Target, the ribosomal processing cysteine protease Prp from Bacillota (possibly a single domain of it): MTRAIFRTRAQRILGFEISGHSGYAEAGEDIVCAGVSSAVQLTVNAVVEIIGVAAQVRSRREDAFVSLTLPGEMDDECMQQCQIALRALLLQLELLEEECPEFLNVIHSEV

Starting binder, an 81-residue minibinder: SKYLEELRELLREAVKTFSNYDEDLYKEIIDTAKEAAKEDPRRQILVDLAEALNKAAKNKDVDTGGVTIAALFPNVRRFLQ

A model of the two together, with the target as the first chain:
């Protein structure tokens, strides 16, 4: 199962973590993971390369882990632009979770 | 449309069975998408994506398959409204 955790505060997304599983995969998990990974990469590119925010991005190949954390201090315009990209990712993953709930779990974590 | 709902269910089955290619399933997916497109030509994107999914599944191309599935579900949802 792919897990996607979105960290929020005061209705803003501050970052996310995507993790797969370590070890054996169920049928269908690899295809869902590939779709999630593609959407995540688009979002990371938008935040880091297009908007130009110095977000902390970590990845680990073993369990398909990817995380993005926004800087603690950002100007309001950059924060608003990042919210568009991050909310687009959240929406995409929630729609996919609705269709494939056995393979994807989207979690909101207020921090 | 009953074809959009049927397509949605067939796509869920395609996700579960992607690693074990079933030609008959993909024929049904493509045919169902074509029936949906007969009702509304704007749905041709569903046929094109279904053909791409079949090709990805046949070639065991998980990355292309994942991207294609992630596009198919929102498109079906949009036409269902």
């Amino acid at each position: 199962m792919t897990r996607a955790i979105f960290r929020t505060r005061a209705q803003r997304i501050l970052g996310f973590e995507i993790s797969g599983h370590s070890g054996y995969a169920e049928a269908g998990e690899d295809i869902v993971c590939a779709g999630v990974s593609s959407a995540v990469q688009l979002t990371v590119n938008a935040v880091v390369e297009i908007i130009g925010v110095a977000a902390q991005v970590r990845s680990r190949r073993e369990d398909a882990f990817v995380s993005l954390t926004l800087p603690g201090e950002m100007d309001d315009e950059c924060m608003q632009q990042c919210q568009i990209a991050l909310r687009a990712l959240l929406l995409q993953l929630e729609l996919l979770e609705e269709e494939c709930p056995e393979f994807l779990n989207v979690i909101h974590s207020e921090v | 449309s009953k074809y959009l709902e049927e397509l949605r269910e067939l796509l869920r089955e395609a996700v579960k069975t992607f690693s074990n290619y079933d030609e008959d399933l993909y024929k049904e997916i493509i045919d169902t998408a074509k029936e949906a497109a007969k009702e509304d030509p704007r749905r041709q994107i569903l046929v094109d994506l279904a053909e791409a999914l079949n090709k990805a599944a046949k070639n065991k191309d998980v990355d292309t398959g994942g991207v294609t599935i992630a596009a198919l579900f929102p498109n079906v949802r949009r036409f269902l409204q």

The site is a largely helical surface of Prp that includes the nonpolar residues I31, L95 and L96 and the acidic residues D30, E98 and E99, with C100, E102 and F103 in an adjoining loop. All structures and outcomes described here are computed, and none has been measured.

From helix 1 of the starting binder, R8 and R12 form salt bridges with target E99, V15 rests against target I31, C100 and F103, and K16 pairs with target E102. Binder F18, in the following loop, lies on target I31. From helix 4, V62 meets target D30, the backbone of A70 hydrogen-bonds to target Q92, F73 covers target E99 and C100, and R77 reaches target L95 and E98. Each design adds one binder mutation to the running best, initially the starting sequence, and is compared with it.

G66D is predicted to destabilize the complex severely. In helix 4, G66 only grazes target I31, A34 and G35, and with aspartate there the binder has no reliable placement. Glycine probably lets the helix approach a surface that has neither room nor a partner for a carboxylate.

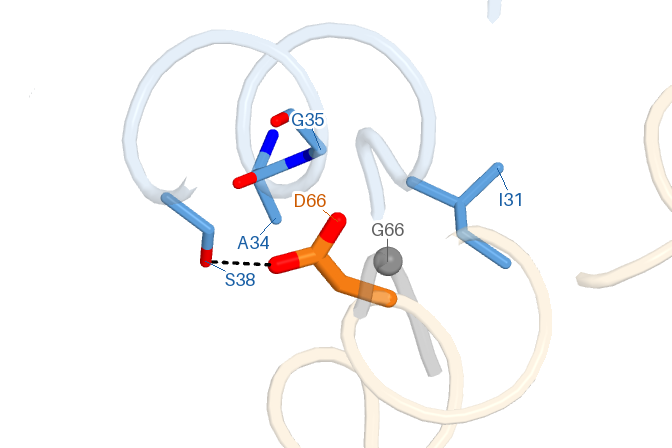
Binder mutation G66D beside target I31, A34, G35 and S38, with the old side chain in gray, the new one in orange and target residues in blue. Dashes in these pictures mark polar contacts in a single prediction; only those that persist from model to model count as bonds in the text.

With R12W, predicted binding is reduced. The helix 1 arginine engages target E99 through both a salt bridge and a hydrogen bond to its backbone. Tryptophan cannot supply the charge pairing, a plausible cause, although the new complex is too uncertain for its contacts to be read.

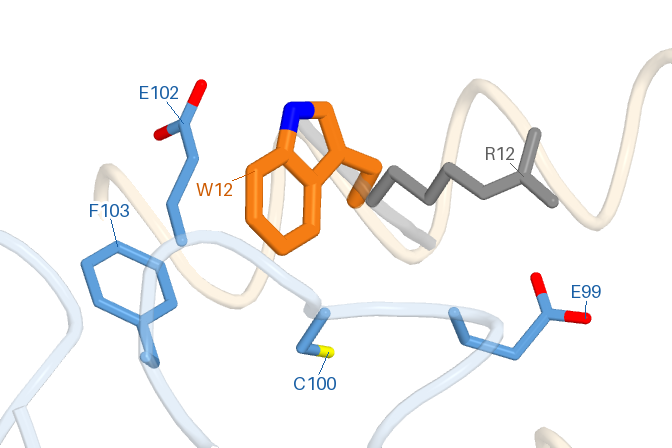
R12W shown with target E99, C100, E102 and F103.

The R77Y design is predicted to bind more weakly. Tyrosine keeps the contact that this helix 4 position makes with target L95 but gives up the salt bridge to target E98. Packing against the leucine apparently does not make up for the missing charge.

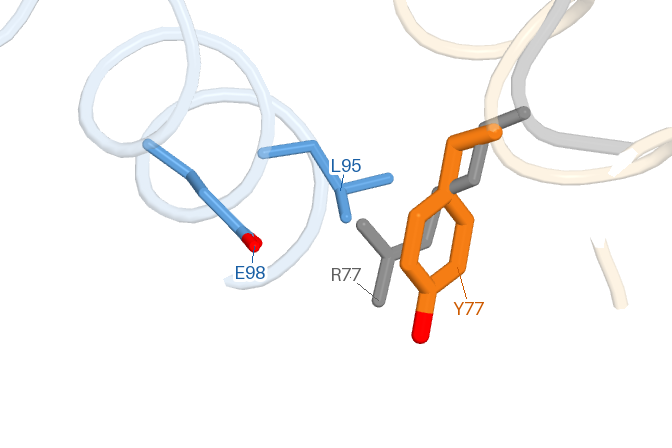
R77Y next to target L95 and E98.

F73Y is predicted to destabilize the complex. The ring still lies against target E99 and C100 and now also reaches target L96, while binder P74 gains contact with target L95. These additions do not explain the result, though the hydroxyl may be costly to bury.

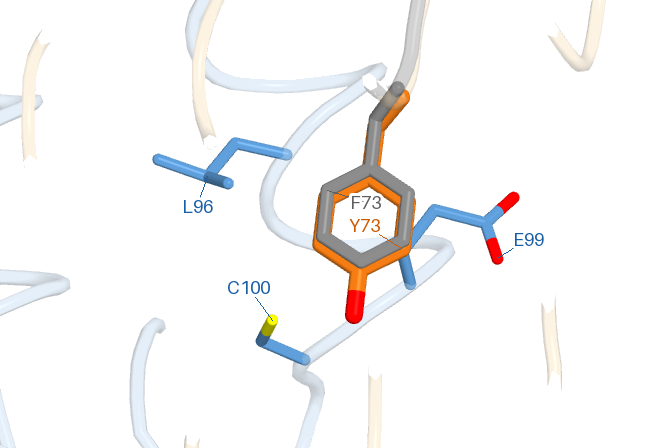
F73Y with target L96, E99 and C100.

For V15W, predicted binding is reduced. Valine sits on helix 1 among target I31, C100 and F103, and the tryptophan variant yields no dependable binding geometry. The indole is probably too large for that nonpolar space. The starting sequence remains the running best.

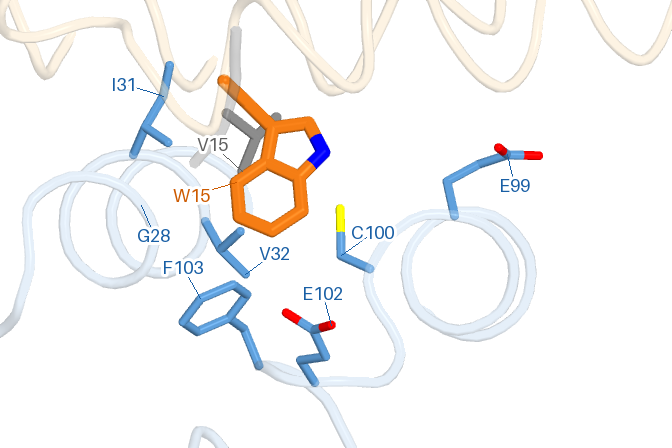
V15W amid target G28, I31, V32, E99, C100, E102 and F103.

The A70M design is predicted to bind more tightly. Alanine contributes only its backbone hydrogen bond to target Q92. Methionine retains that bond and extends from helix 4 to pack against target G35, Q92 and L96. Its flexible, nonpolar side chain appears to fill space that alanine leaves empty, helped by the absence of a side chain on the target glycine. A70M is carried forward.

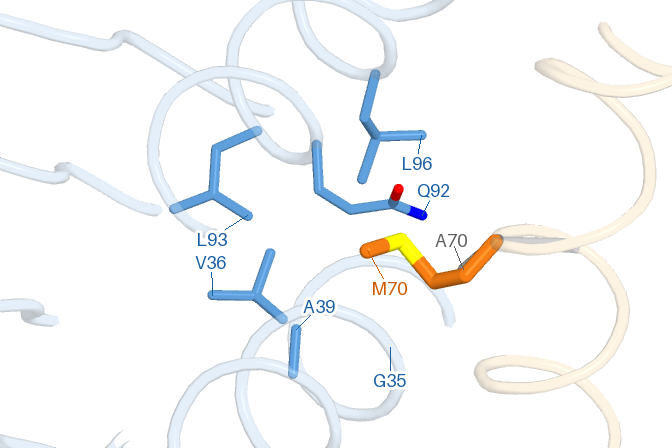
A70M among target G35, V36, A39, Q92, L93 and L96.

With S19Y, predicted binding is improved. The serine, in the loop after helix 1, has no consistent contact with the target, whereas tyrosine lies against target A27 and D30 and hydrogen-bonds to D30. Binder V15 also gains a backbone-to-backbone hydrogen bond with target G28, and binder V62 now touches target I31. A ring bearing a polar group seems well suited to this mixed surface and may settle the neighboring residues as well. The running best becomes A70M+S19Y.

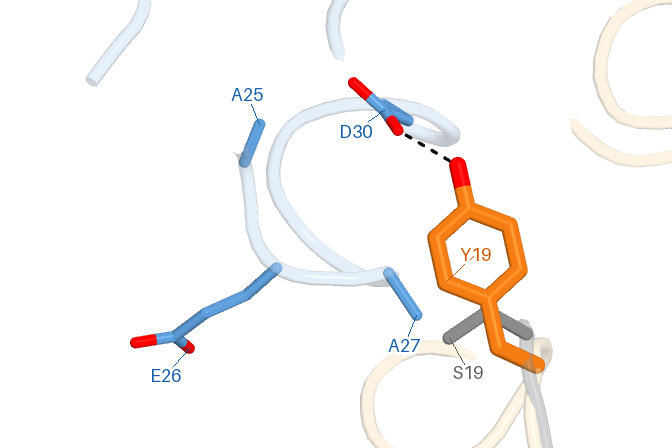
S19Y alongside target A25, E26, A27 and D30.

P74N is predicted to stabilize the complex. Proline only brushes target Q92, and asparagine forms a hydrogen bond with it. The gain comes despite the loss of the backbone hydrogen bond from binder M70 to target Q92 and of packing between binder I69 and target I31. The new bond may be the more favorable one, and removing a proline may also relax helix 4. The running best is now A70M+S19Y+P74N.

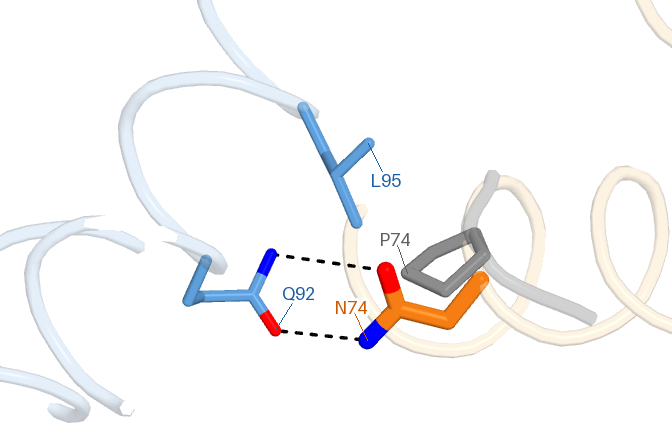
P74N facing target Q92 and L95.

F73A is predicted to destabilize the complex greatly. Alanine removes the ring that covers target E99 and C100, and the binder no longer adopts a well-defined position. This suggests that the phenylalanine anchors helix 4 to the target.

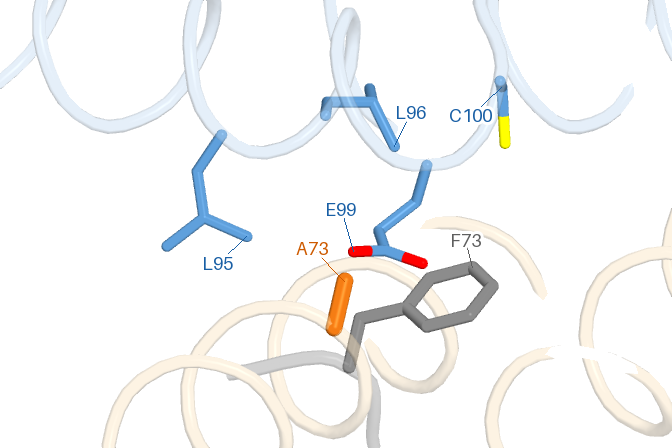
F73A near target L95, L96, E99 and C100.

When F73Y is made in the current background, the design is predicted to bind more weakly. Tyrosine preserves the contacts with target E99 and C100, but binder V15 loses its contact with C100. The hydroxyl may disturb the packing where helices 1 and 4 meet the target, and it is unfavorable in both backgrounds.

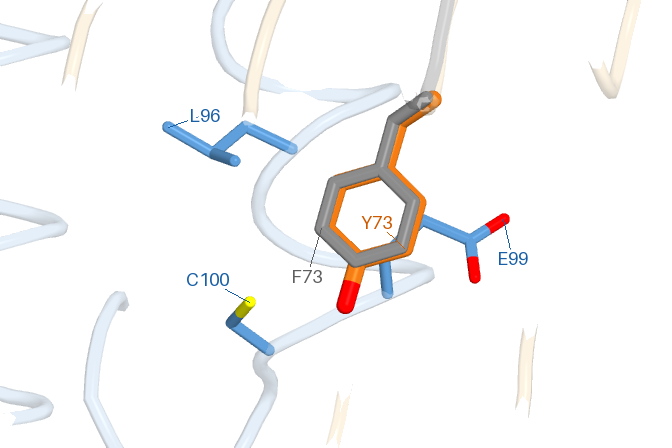
F73Y in the A70M+S19Y+P74N background, with target L96, E99 and C100.

For N74W, predicted binding is sharply reduced. Tryptophan exchanges the hydrogen bond to target Q92 for packing against target L95. The added nonpolar contact seems a poor substitute, and the bulky ring may be hard to accommodate.

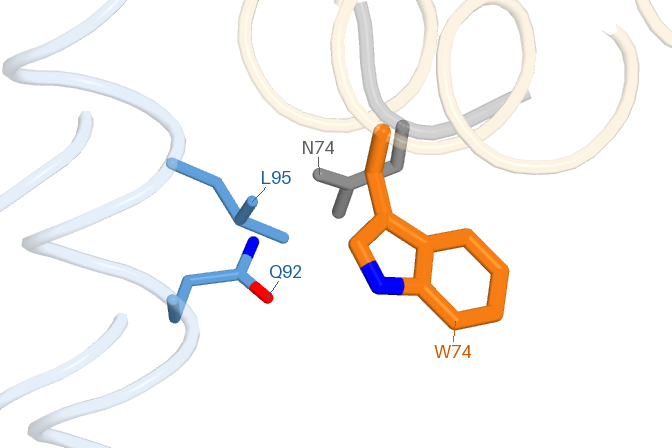
N74W beside target Q92 and L95.

The F18V design is predicted to bind much more weakly. Valine at this loop position still touches target I31 and adds target A27, while binder I69 regains contact with I31. The contacts alone do not account for the loss. The larger ring may cover the isoleucine more fully or support the binder's own loop.

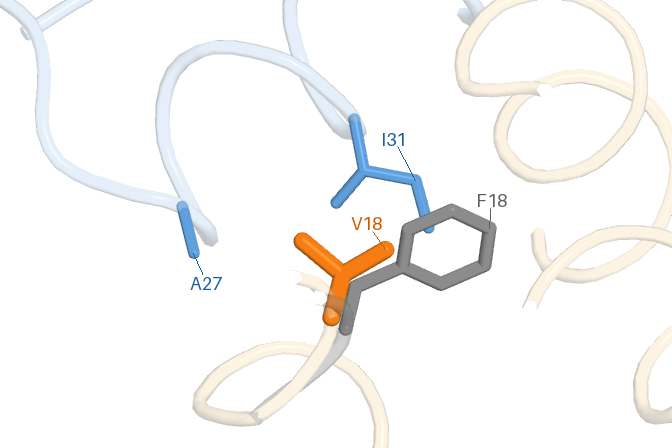
F18V with target A27 and I31.

N74R is predicted to destabilize the complex. Arginine makes only glancing contact with target Q92 and L95, and the asparagine's hydrogen bond is gone. Although arginine is a capable donor, its polar end probably lies too far out to engage the target glutamine.

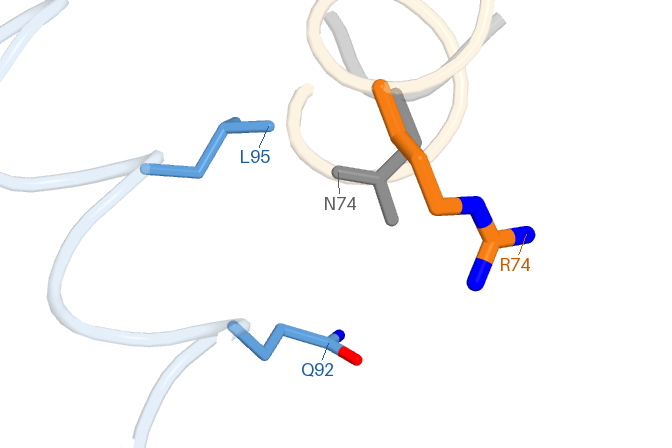
N74R next to target Q92 and L95.

With N74Q, predicted binding is reduced. Glutamine carries the same amide as asparagine on a chain one methylene longer, yet it scarcely contacts target Q92 and forms no hydrogen bond with it. The interaction thus appears to depend on reach as well as on the functional group.

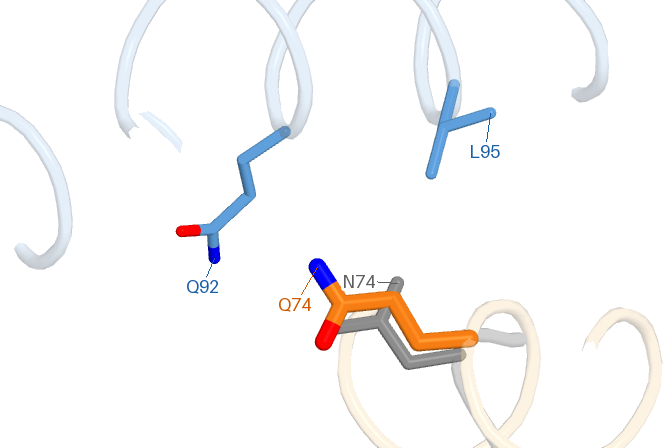
N74Q opposite target Q92 and L95.

The M70Q design is predicted to bind far more weakly. Glutamine, similar in length to methionine, still packs against target G35 and Q92 and adds a hydrogen bond to Q92, but it loses target L96. Placing an amide in this largely nonpolar space probably costs more in desolvation than the bond returns.

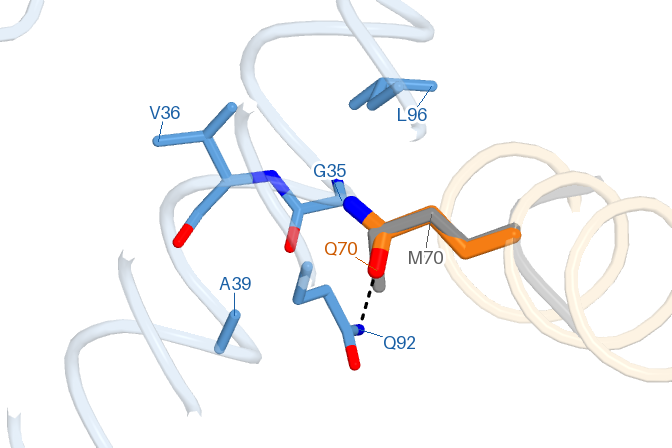
M70Q among target G35, V36, A39, Q92 and L96.

G65W is predicted to destabilize the complex strongly. The helix 4 glycine makes only marginal contact with target I31, and the tryptophan variant cannot be placed with confidence. As at neighboring position 66, a slight contact need not mean spare room, and the indole may collide with the target or with the binder itself.

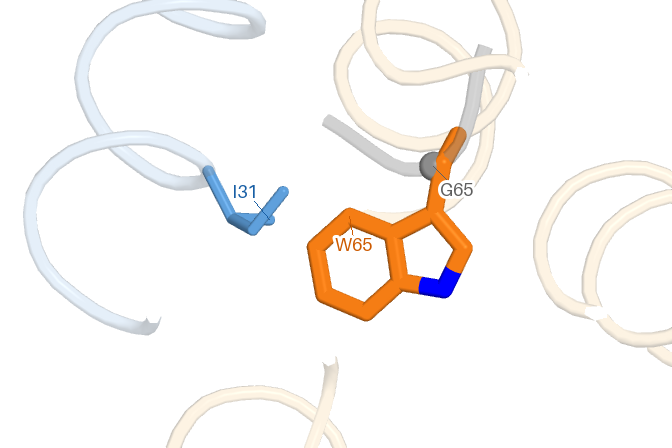
G65W near target I31.

For M70S, predicted binding is reduced. Serine makes only faint contact with target G35, Q92 and L96, all of which methionine packs against. Like alanine, it seems too short to fill the space. Its penalty is smaller than that of glutamine, perhaps because it carries less polarity into the interface.

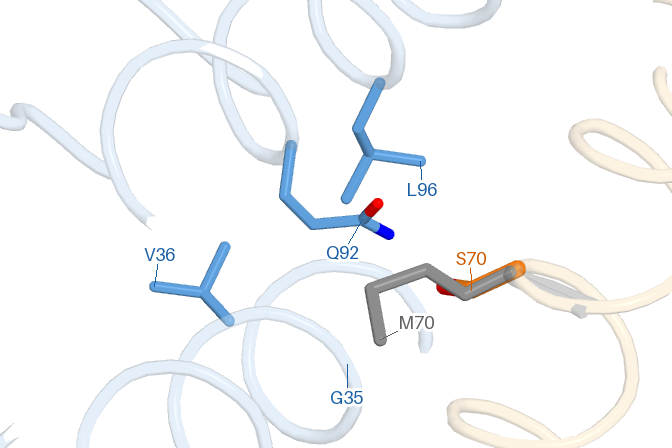
M70S with target G35, V36, Q92 and L96.

K16R leaves predicted binding essentially unchanged. Arginine reproduces both the salt bridge to target E102 and the packing against target F103, suggesting that either long, basic side chain serves at this helix 1 position. The running best keeps lysine.

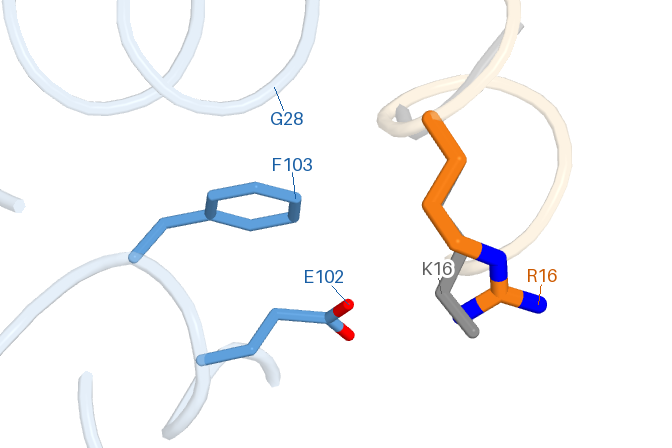
K16R alongside target G28, E102 and F103.

The F73K design is predicted to bind much more weakly. Lysine might in principle pair with target E99, but the phenylalanine's packing against E99 and C100 gives way to a complex with no reliable arrangement. Together with the alanine and tyrosine variants, this points to a preference for a large, wholly nonpolar side chain, despite the nearby acid.

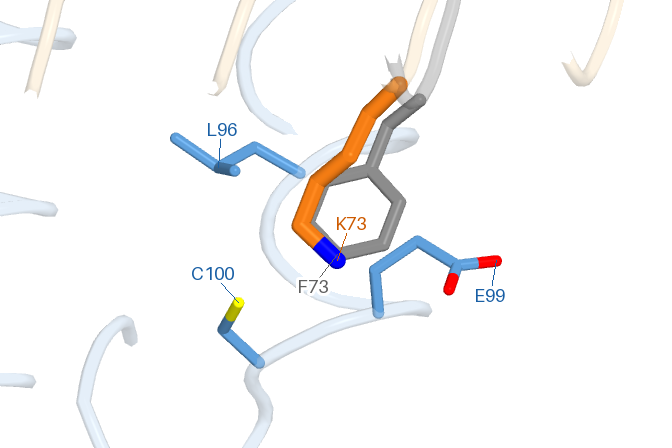
F73K beside target L96, E99 and C100.

The best design overall is A70M+S19Y+P74N, which is predicted to bind much more tightly than the starting binder and has a confidently modelled interface.

Final binder sequence: SKYLEELRELLREAVKTFYNYDEDLYKEIIDTAKEAAKEDPRRQILVDLAEALNKAAKNKDVDTGGVTIMALFNNVRRFLQ

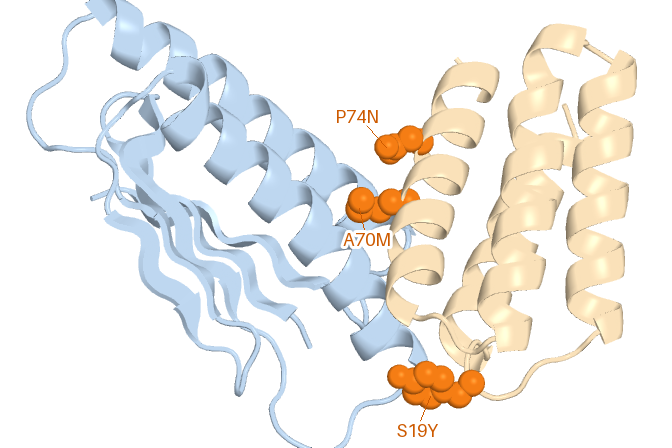
The whole final complex, with the target in pale blue, the binder in pale orange and the side chains that differ from the start as orange spheres.

Against this surface of Prp, the predictions favor a closely fitted nonpolar center bordered by specific polar contacts. The center calls for binder M70 against target G35, Q92 and L96, binder F73 over target E99 and C100, and binder V15 and F18 on target I31. Around it, the preferred residues are tyrosine at binder position 19, which packs against and hydrogen-bonds to target D30, and asparagine at position 74, whose short amide reaches target Q92. The acidic edge is matched by binder R8 and R12 at target E99, although R8 was never varied, and by lysine or arginine at position 16 opposite target E102. Arginine is also preferred to tyrosine at position 77, though in the final model it retains only its packing against target L95.

The predictions disfavor tryptophan at binder positions 12, 15, 65 and 74, aspartate in place of G66, smaller side chains at 18, 70 and 73, polar groups at 70 and 73, and longer side chains at 74. Additional contacts are not sufficient in themselves, and the favored side chains are those that match both the size and the polarity of the space they occupy.